Designing a helical minibinder against a RatA family toxin

The target is a RatA family toxin of a type II toxin-antitoxin system from Pseudomonadota, possibly a single domain of the protein.

Target sequence: MRSIRRQHRVPYTPEQMFDLVNNVDAYPDFLHWCRSSSVERISDTEVVATLKVGTGGIHRSFTTRNRLTRPDEITMELVAGPFDAFSGSWVFSAAADGGCTVELNLAFEVSAAPLEMLFASIFEEMVHTQVAAFVSRAHDIYASVPDD

The binder is a 70-residue, three-helix miniprotein, which starts as: MLTEEEEHLERLLKLFKKLKKFLGSLPKDDYEDRKEVKDMIEFVQYEIEELVDEYGDDENIFSIYYNFIA

Backbone model:
Amino acid sequence: MRSIRRQHRVPYTPEQMFDLVNNVDAYPDFLHWCRSSSVERISDTEVVATLKVGTGGIHRSFTTRNRLTRPDEITMELVAGPFDAFSGSWVFSAAADGGCTVELNLAFEVSAAPLEMLFASIFEEMVHTQVAAFVSRAHDIYASVPDD
Amino acid sequence: MLTEEEEHLERLLKLFKKLKKFLGSLPKDDYEDRKEVKDMIEFVQYEIEELVDEYGDDENIFSIYYNFIA
């Protein structure tokens, strides 16, 4: 079982960061490892998201069922993909100064086959940079908004 | 002590070496697996180049990368 916990403090609200992360359709615009994305909306609190992972030619995809508790949390459970197990969450916590702490938690297993182990290492690197990429995207979108 | 970016570069370089070694161990006629591993190598190369381009003025980043490509 591999597990990853990443966190960043940002000067944007939990609502802003939740909406940014939940806008899965925009992922290919700023996540260079994300070749394409699709979203099936089941309800206001549940979506099924499919991501094609790849740059240069990695052609793996996985599908998660995401449960939404806006603006606090997005949970992710595996529906289909190259994992024996996969689960995760995004947590958005308000800070006293009006900002937000964004936390990503992931846990996953792959088969012991050598190629699958290498993919797991690639995926782990993609996840390690993911929170920083969302922070950078938030600056592009929200920092240009006039105050007051 | 290494910064987060220096640690990230070290991980990428280690993964690059591991991928190259694995590619060399694959049968020549395993076209599907060899293609996927070559694509993984390209991804790691891209990440290394992006990191070095962004932080290339960092003396420790430059040193780590230069020792790798020597």

The target's site centres on a helical stretch from P114 to T129, with hydrophobic L115, L118, F119, I122 and M126 alongside polar S121 and E125. Around it lie the H32–W33 and T55–H59 loops and two strand arginines, R6 and R60. The binder approaches with helices 1 and 2.

All structures and binding changes here are computed, and none has been confirmed by measurement. Each step mutates the incumbent, the best design so far, and is compared with it. Mutated positions are always the binder's.

Step 1. The mutations are L to K at position 12 in helix 1 and, in helix 2, E to P at 36 and 42 and E to D at 47. L12 lies against target E125, E36 pairs with target R60, E47 hydrogen-bonds to target H32, and E42 has no lasting partner. The variant is predicted to bind far more loosely, and we keep the starting design. No reliable placement on the target emerges. Proline cannot donate a backbone hydrogen bond, so two of them probably disrupt helix 2.

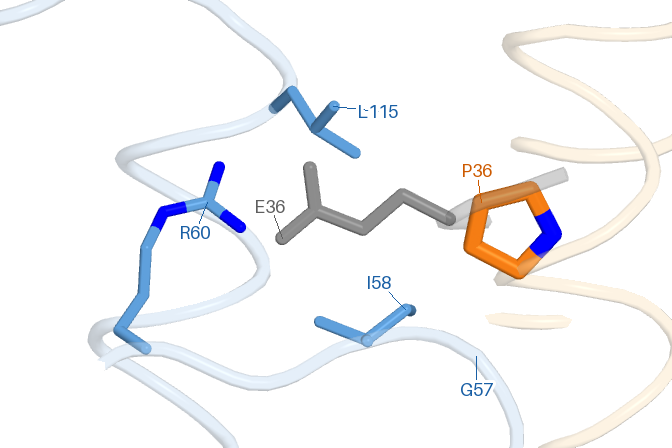
E to P at binder position 36 near target G57, I58, R60 and L115, with the old side chain gray, the new one orange and target residues blue. In every panel, a dashed line is a polar contact in that particular model; a bond that most other predictions lack is treated as absent in the text.

Step 2. Helix 1 takes L to R at position 15 and F to V at 22. L15 rests on target S121 and I122, and F22 on target P114 and L118. With these in place, predicted engagement is much worse, and the pair is dropped. The binder has no trustworthy docked position. Adding charge beside I122 while shrinking an aromatic contact plausibly undermines the hydrophobic face.

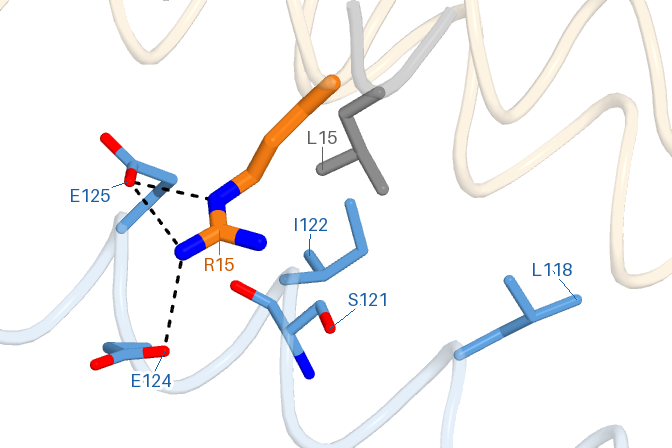
L to R at position 15, with target L118, S121, I122 and E125.

Step 3. Next come L to A at position 19, which touches target L118, and D to G at 39, which meets target G57 and I58. Predicted binding improves, and this becomes the incumbent. A19 still reaches L118, while G39 only grazes the target's T55–I58 segment. Binder K35 now meets target G57, and binder H8 and R11 reach target H128, though binder M40 loses target L115. Smaller side chains may let the helices settle closer, but either mutation could be responsible.

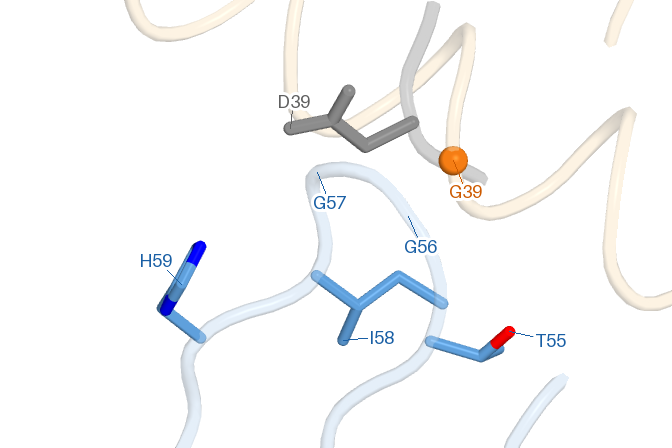
D to G at position 39, beside the target's T55–H59 loop.

Step 4. We have A to S at position 19, F to L at 22, M to L at 40 and E to I at 47. On the target, A19 touches L118, F22 covers P114, L115 and L118, M40 sits among I58, L118, F119 and I122, and E47 skims T129. The set is predicted to reduce affinity and is discarded. L40 keeps methionine's partners and I47 finds target M126, but S19 makes only faint contact and L22 retains just P114. Thinner coverage of L118 is a likely cost.

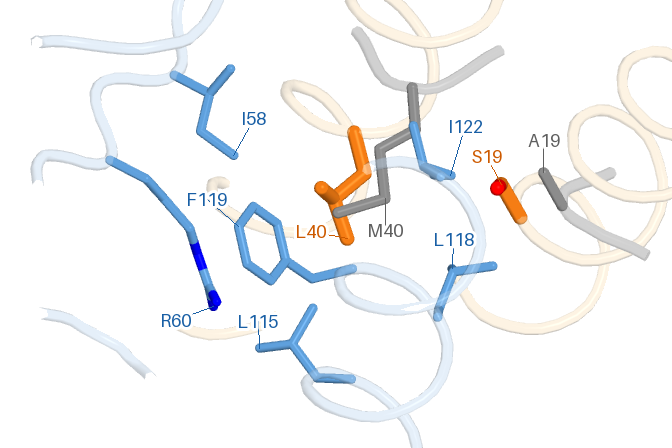
M to L at position 40 and A to S at 19, with target I58, L115, L118, F119 and I122.

Step 5. The mutations are H to Q at position 8, F to Y at 43, E to K at 54 and F to I at 62. H8 hydrogen-bonds to target E125 and touches H128, while F43 contacts target H32, T55, I122, E125 and M126. The other two lie off the interface. The computed call is a gain, and all four are carried forward. Y43 keeps H32, I122 and M126, whereas Q8 only brushes target E125 and T129. Tyrosine may suit this partly polar edge, but the contacts do not explain the improvement.

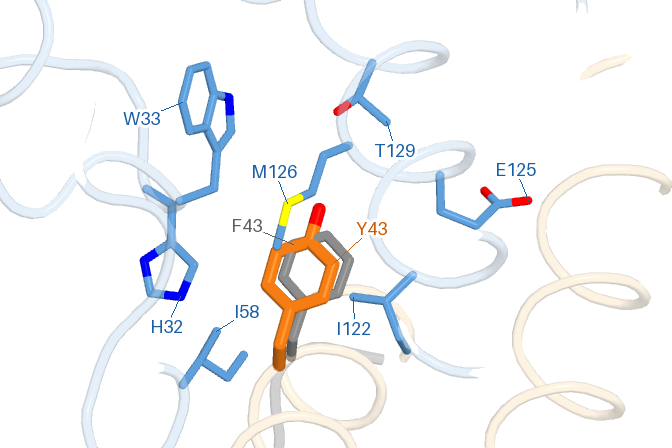
F to Y at position 43, with target H32, W33, I122 and M126.

Step 6. Here the changes are L to T at position 13, Y to S at 46 and I to L at 61. Only Y46 touches the target, at H32. Once they are introduced, the modelled interaction strengthens, giving a new incumbent. None of the new side chains holds a target contact. However, binder Q8 settles against target T129, L15 reaches target E125, and K18 hydrogen-bonds to target S121. The benefit may be indirect, through a slight reseating of helix 1.

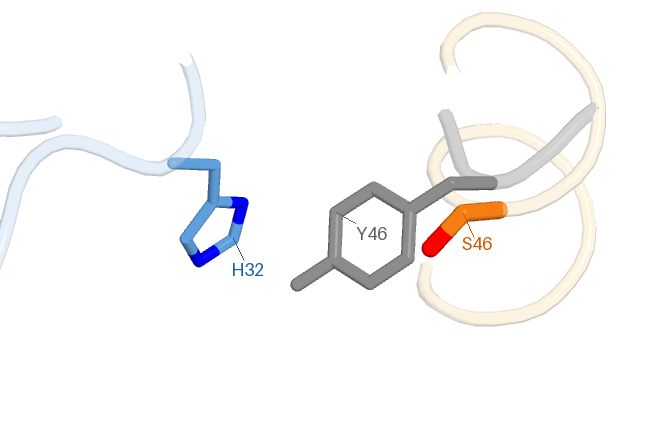
Y to S at position 46, beside target H32.

Step 7. Helix 2 takes E to P at position 36 and Y to F at 43. E36 makes its salt bridge with target R60, and Y43 now touches target H32, W33 and M126. Binding is predicted to be far looser, so the incumbent stays. P36 meets target I58 and L115 but gives up R60, and F43 trades H32 for target I122. Since phenylalanine served in earlier designs, I suspect the proline, which removes a charge pair and may strain the helix.

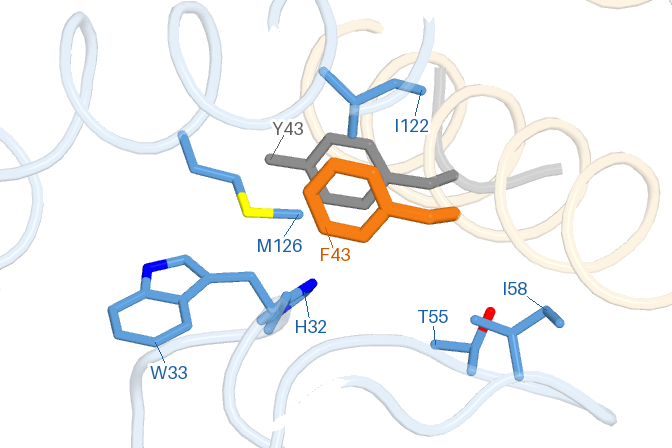
Y to F at position 43, with target H32, W33, I122 and M126.

Step 8. Helix 1 takes E to A at position 4, L to F at 15, K to R at 18 and F to E at 22. On the target, E4 pairs with R6, L15 spans S121, I122 and E125, K18 contacts L118 and S121, and F22 covers P114, L115 and L118. The target is engaged much worse in the model, and none is kept. The R6 bridge disappears, F15 shifts from E125 toward L118, and E22 holds only L118. R18 keeps lysine's contacts but approaches target R2. Charge repulsion and lost hydrophobic cover could both contribute.

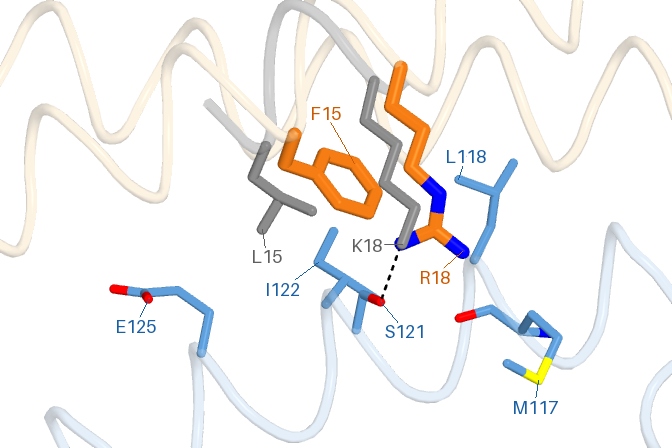
L to F at position 15 and K to R at 18, with target L118, S121, I122 and E125.

Step 9. We try Q to N at position 8, K to I at 18, E to D at 36 and E to I at 47. Their present target partners are, in order, T129, L118 with S121, R60, and H32. Predicted binding is reduced, and the incumbent stands. N8 hydrogen-bonds to target H128, and D36 keeps the salt bridge but packs less against R60. Neither isoleucine can replace the side-chain hydrogen bonds to S121 and H32, which may account for the decline.

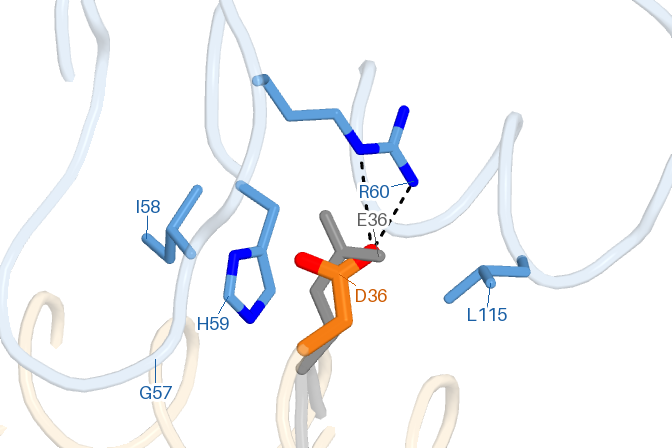
E to D at position 36, with target G57, I58 and R60.

Step 10. The mutations are K to T at position 18, which contacts target L118 and S121, and M to A at 40, which nestles among target I58, L118, F119 and I122. The pair is predicted to cut affinity sharply and is set aside. T18 loses its hold on the target, and A40 no longer reaches I58 or F119. Binder A19 also loses L118. Both replacements look too short for the space they inherit.

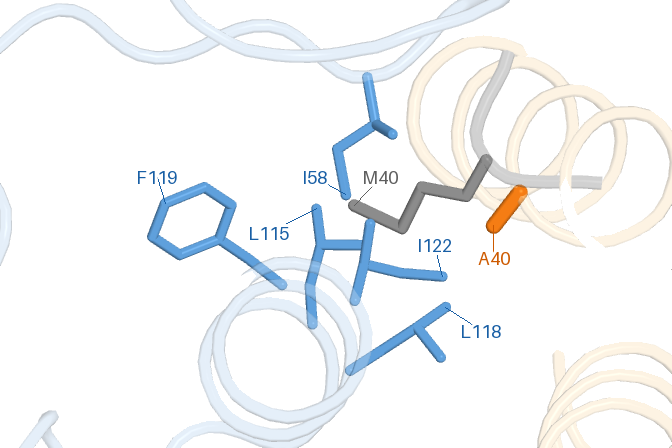
M to A at position 40, with target I58, L118, F119 and I122.

Step 11. Now we have L to A at position 15 and M to Q at 40, whose original side chains both touch target I122. The predicted call is a large loss, leaving the incumbent unchanged. A15 scarcely reaches I122. Q40 keeps target I58, L118 and I122 but misses F119. Glutamine has roughly methionine's length, but its amide is probably costly to bury among these hydrocarbons.

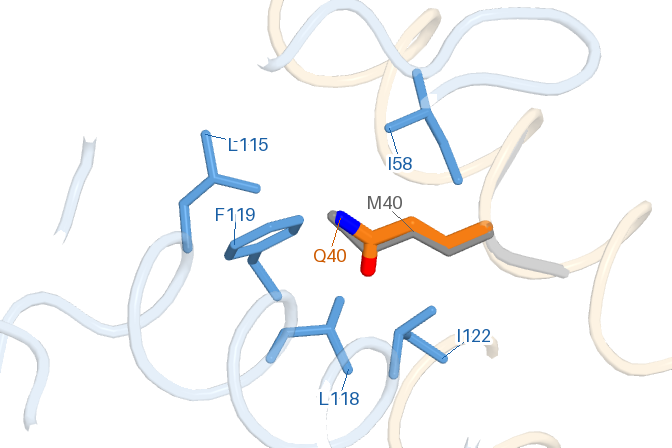
M to Q at position 40, with target I58, L118, F119 and I122.

Step 12. The mutations are L to R at position 12, L to F at 15 and E to Y at 47. Both leucines touch target E125, and E47 hydrogen-bonds to target H32. The modelled interaction weakens greatly, and the variant is dropped. R12 gains a salt bridge to E125, but F15 again shifts toward target L118, Y47 only skims H32, and binder K18 loses its bond to target S121. The new charge pair apparently cannot offset these changes.

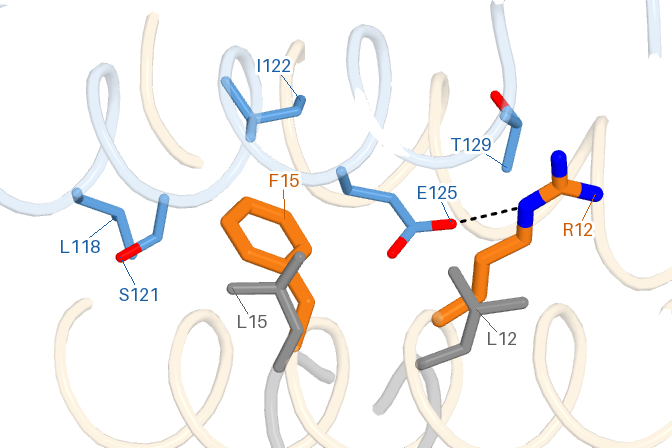
L to F at position 15 and L to R at 12, with target L118, S121, I122 and E125.

Step 13. Near the start of helix 1 come E to L at position 4, the partner of target R6, and Q to L at 8, which rests on target T129. This binder is expected to be far looser than the incumbent, which we retain. L4 has no lasting contact, L8 makes only glancing ones, and binder K18 lets go of target L118 and S121. This polar end of the site seems to offer leucine little in exchange for the salt bridge.

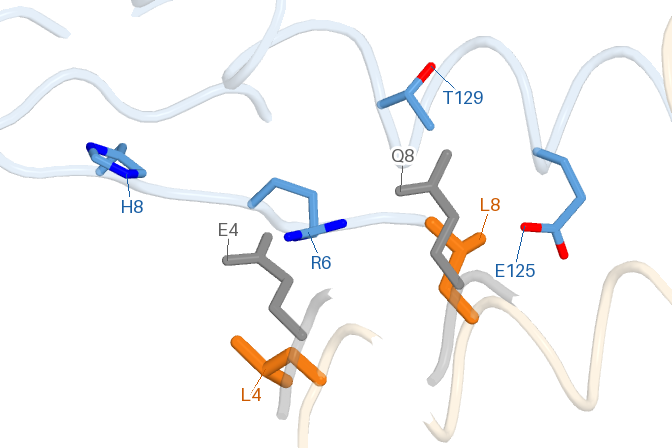
Q to L at position 8 and E to L at 4, with target R6, E125 and T129.

Step 14. We have T to I at position 13, E to T at 36, G to D at 39 and E to R at 42. T13 is off the interface, E36 pairs with target R60, and G39 and E42 skim the target's T55–I58 segment. Predicted engagement is much worse, so none is adopted. T36 loses R60, D39 meets target G57, and binder Q8 loses target T129. The missing salt bridge is a plausible cause, and restoring aspartate may undo part of step 3.

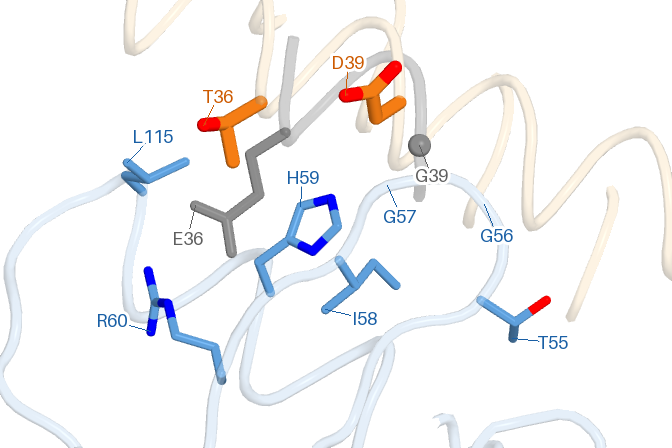
E to T at position 36 and G to D at 39, with target G57, I58 and R60.

Step 15. The mutations are L to I at position 12, L to F at 15, K to P at 18 and E to D at 47. On the target, L12 touches E125, L15 spans S121, I122 and E125, K18 contacts L118 and S121, and E47 bonds to H32. Computed binding falls steeply, and the incumbent holds. I12 and D47 preserve their contacts. F15 touches only L118 and I122, while P18 loses the S121 bond and probably distorts helix 1.

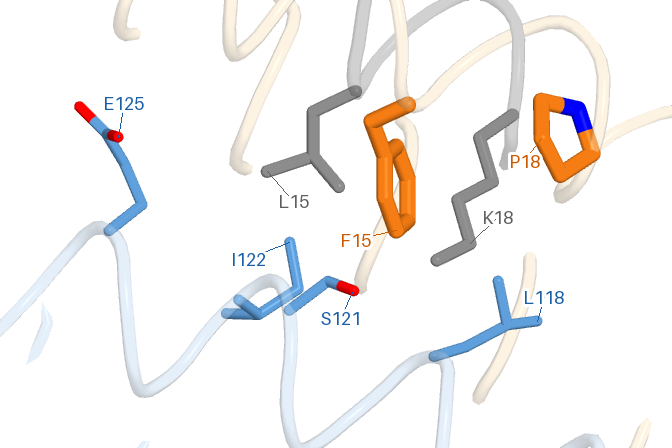
L to F at position 15 and K to P at 18, with target L118, S121, I122 and E125.

Step 16. Next are L to E at position 15, K to Y at 35 and V to W at 44. L15 lies across target S121, I122 and E125, K35 touches target G57, and V44 just reaches I122. The set is predicted to lower affinity and is not kept. Y35 retains G57, E15 hydrogen-bonds to S121, and W44 takes over the leucine's partners, but binder K18 disengages. Tryptophan may partly fill in for the lost leucine.

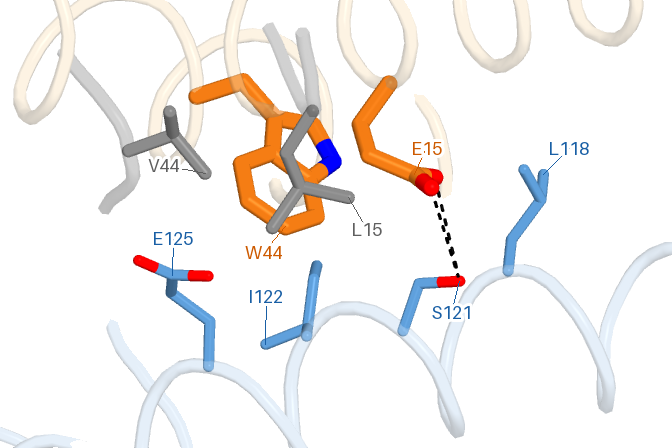
L to E at position 15 and V to W at 44, with target S121, I122 and E125.

Step 17. We try L to A at position 15, E to Q at 36 and E to D at 50. L15 covers target S121, I122 and E125, E36 pairs with target R60, and E50 brushes target H32. The computed call is a loss, so the incumbent remains. A15 all but leaves the surface, Q36 reduces the salt bridge to a hydrogen bond, and D50 bonds to H32. The decline is milder than in step 11, which shares A15, hinting that M40 mattered there.

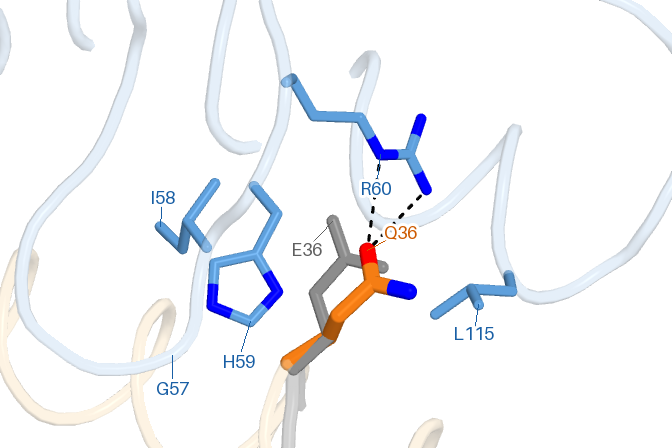
E to Q at position 36, with target G57, I58 and R60.

Step 18. The mutations are K to H at position 35, Y to W at 43 and E to N at 50. K35 touches target G57, Y43 meets target H32, W33 and M126, and E50 grazes H32. The predicted interaction is about unchanged, and we keep the incumbent. H35 retains G57, W43 exchanges H32 for target I122 and E125, and N50 hydrogen-bonds to H32. There appears to be room for a larger ring, without any evident net benefit.

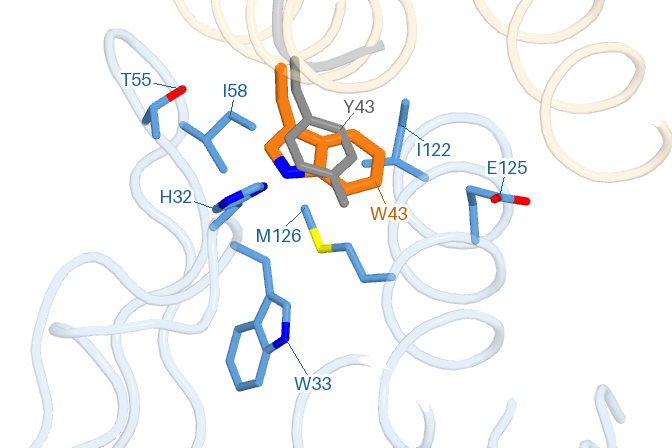
Y to W at position 43, with target H32, W33, I122, E125 and M126.

The best design overall comes from step 6, carries the mutations of steps 3, 5 and 6, and has a confidently modelled interface. It is predicted to bind far better than the start.

Final sequence: MLTEEEEQLERLTKLFKKAKKFLGSLPKDDYEDRKEVKGMIEYVQSEIEELVDKYGDDENLISIYYNFIA

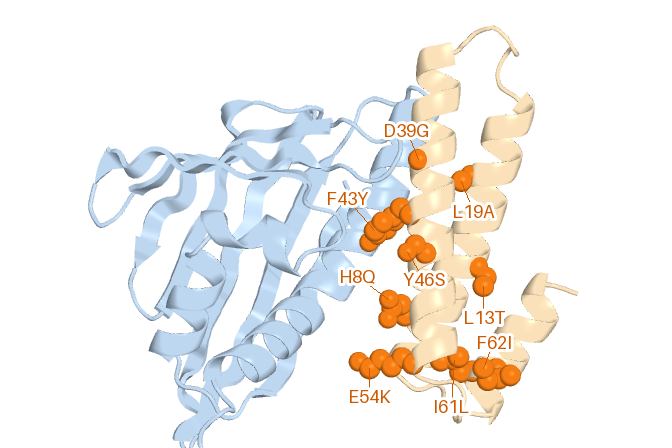
The final complex, with the target pale blue, the binder pale orange and side chains that differ from the start as orange spheres.

Because mutations always came in groups, the preferences at single positions are inferences. The predictions favor a hydrophobic centre, with binder L15 over target I122, F22 over target P114, L115 and L118, and M40 reaching target I58 and F119. Every variant that replaced one of these fared worse, whether the replacement was smaller, bulkier or polar. An aromatic at binder position 43 suits the region around target H32, W33 and M126, and small residues at 19 and 39 accompany better predicted binding.

Around that centre, the predictions favor polar partners: binder E4 and E36 for target R6 and R60, R11 for target E125, K18 for target S121, and E47 for target H32. They argue against proline within the two binding helices, short or polar side chains at 40, and leucines at the polar start of helix 1. An added salt bridge or hydrogen bond did not rescue predicted binding in variants that also gave up L15.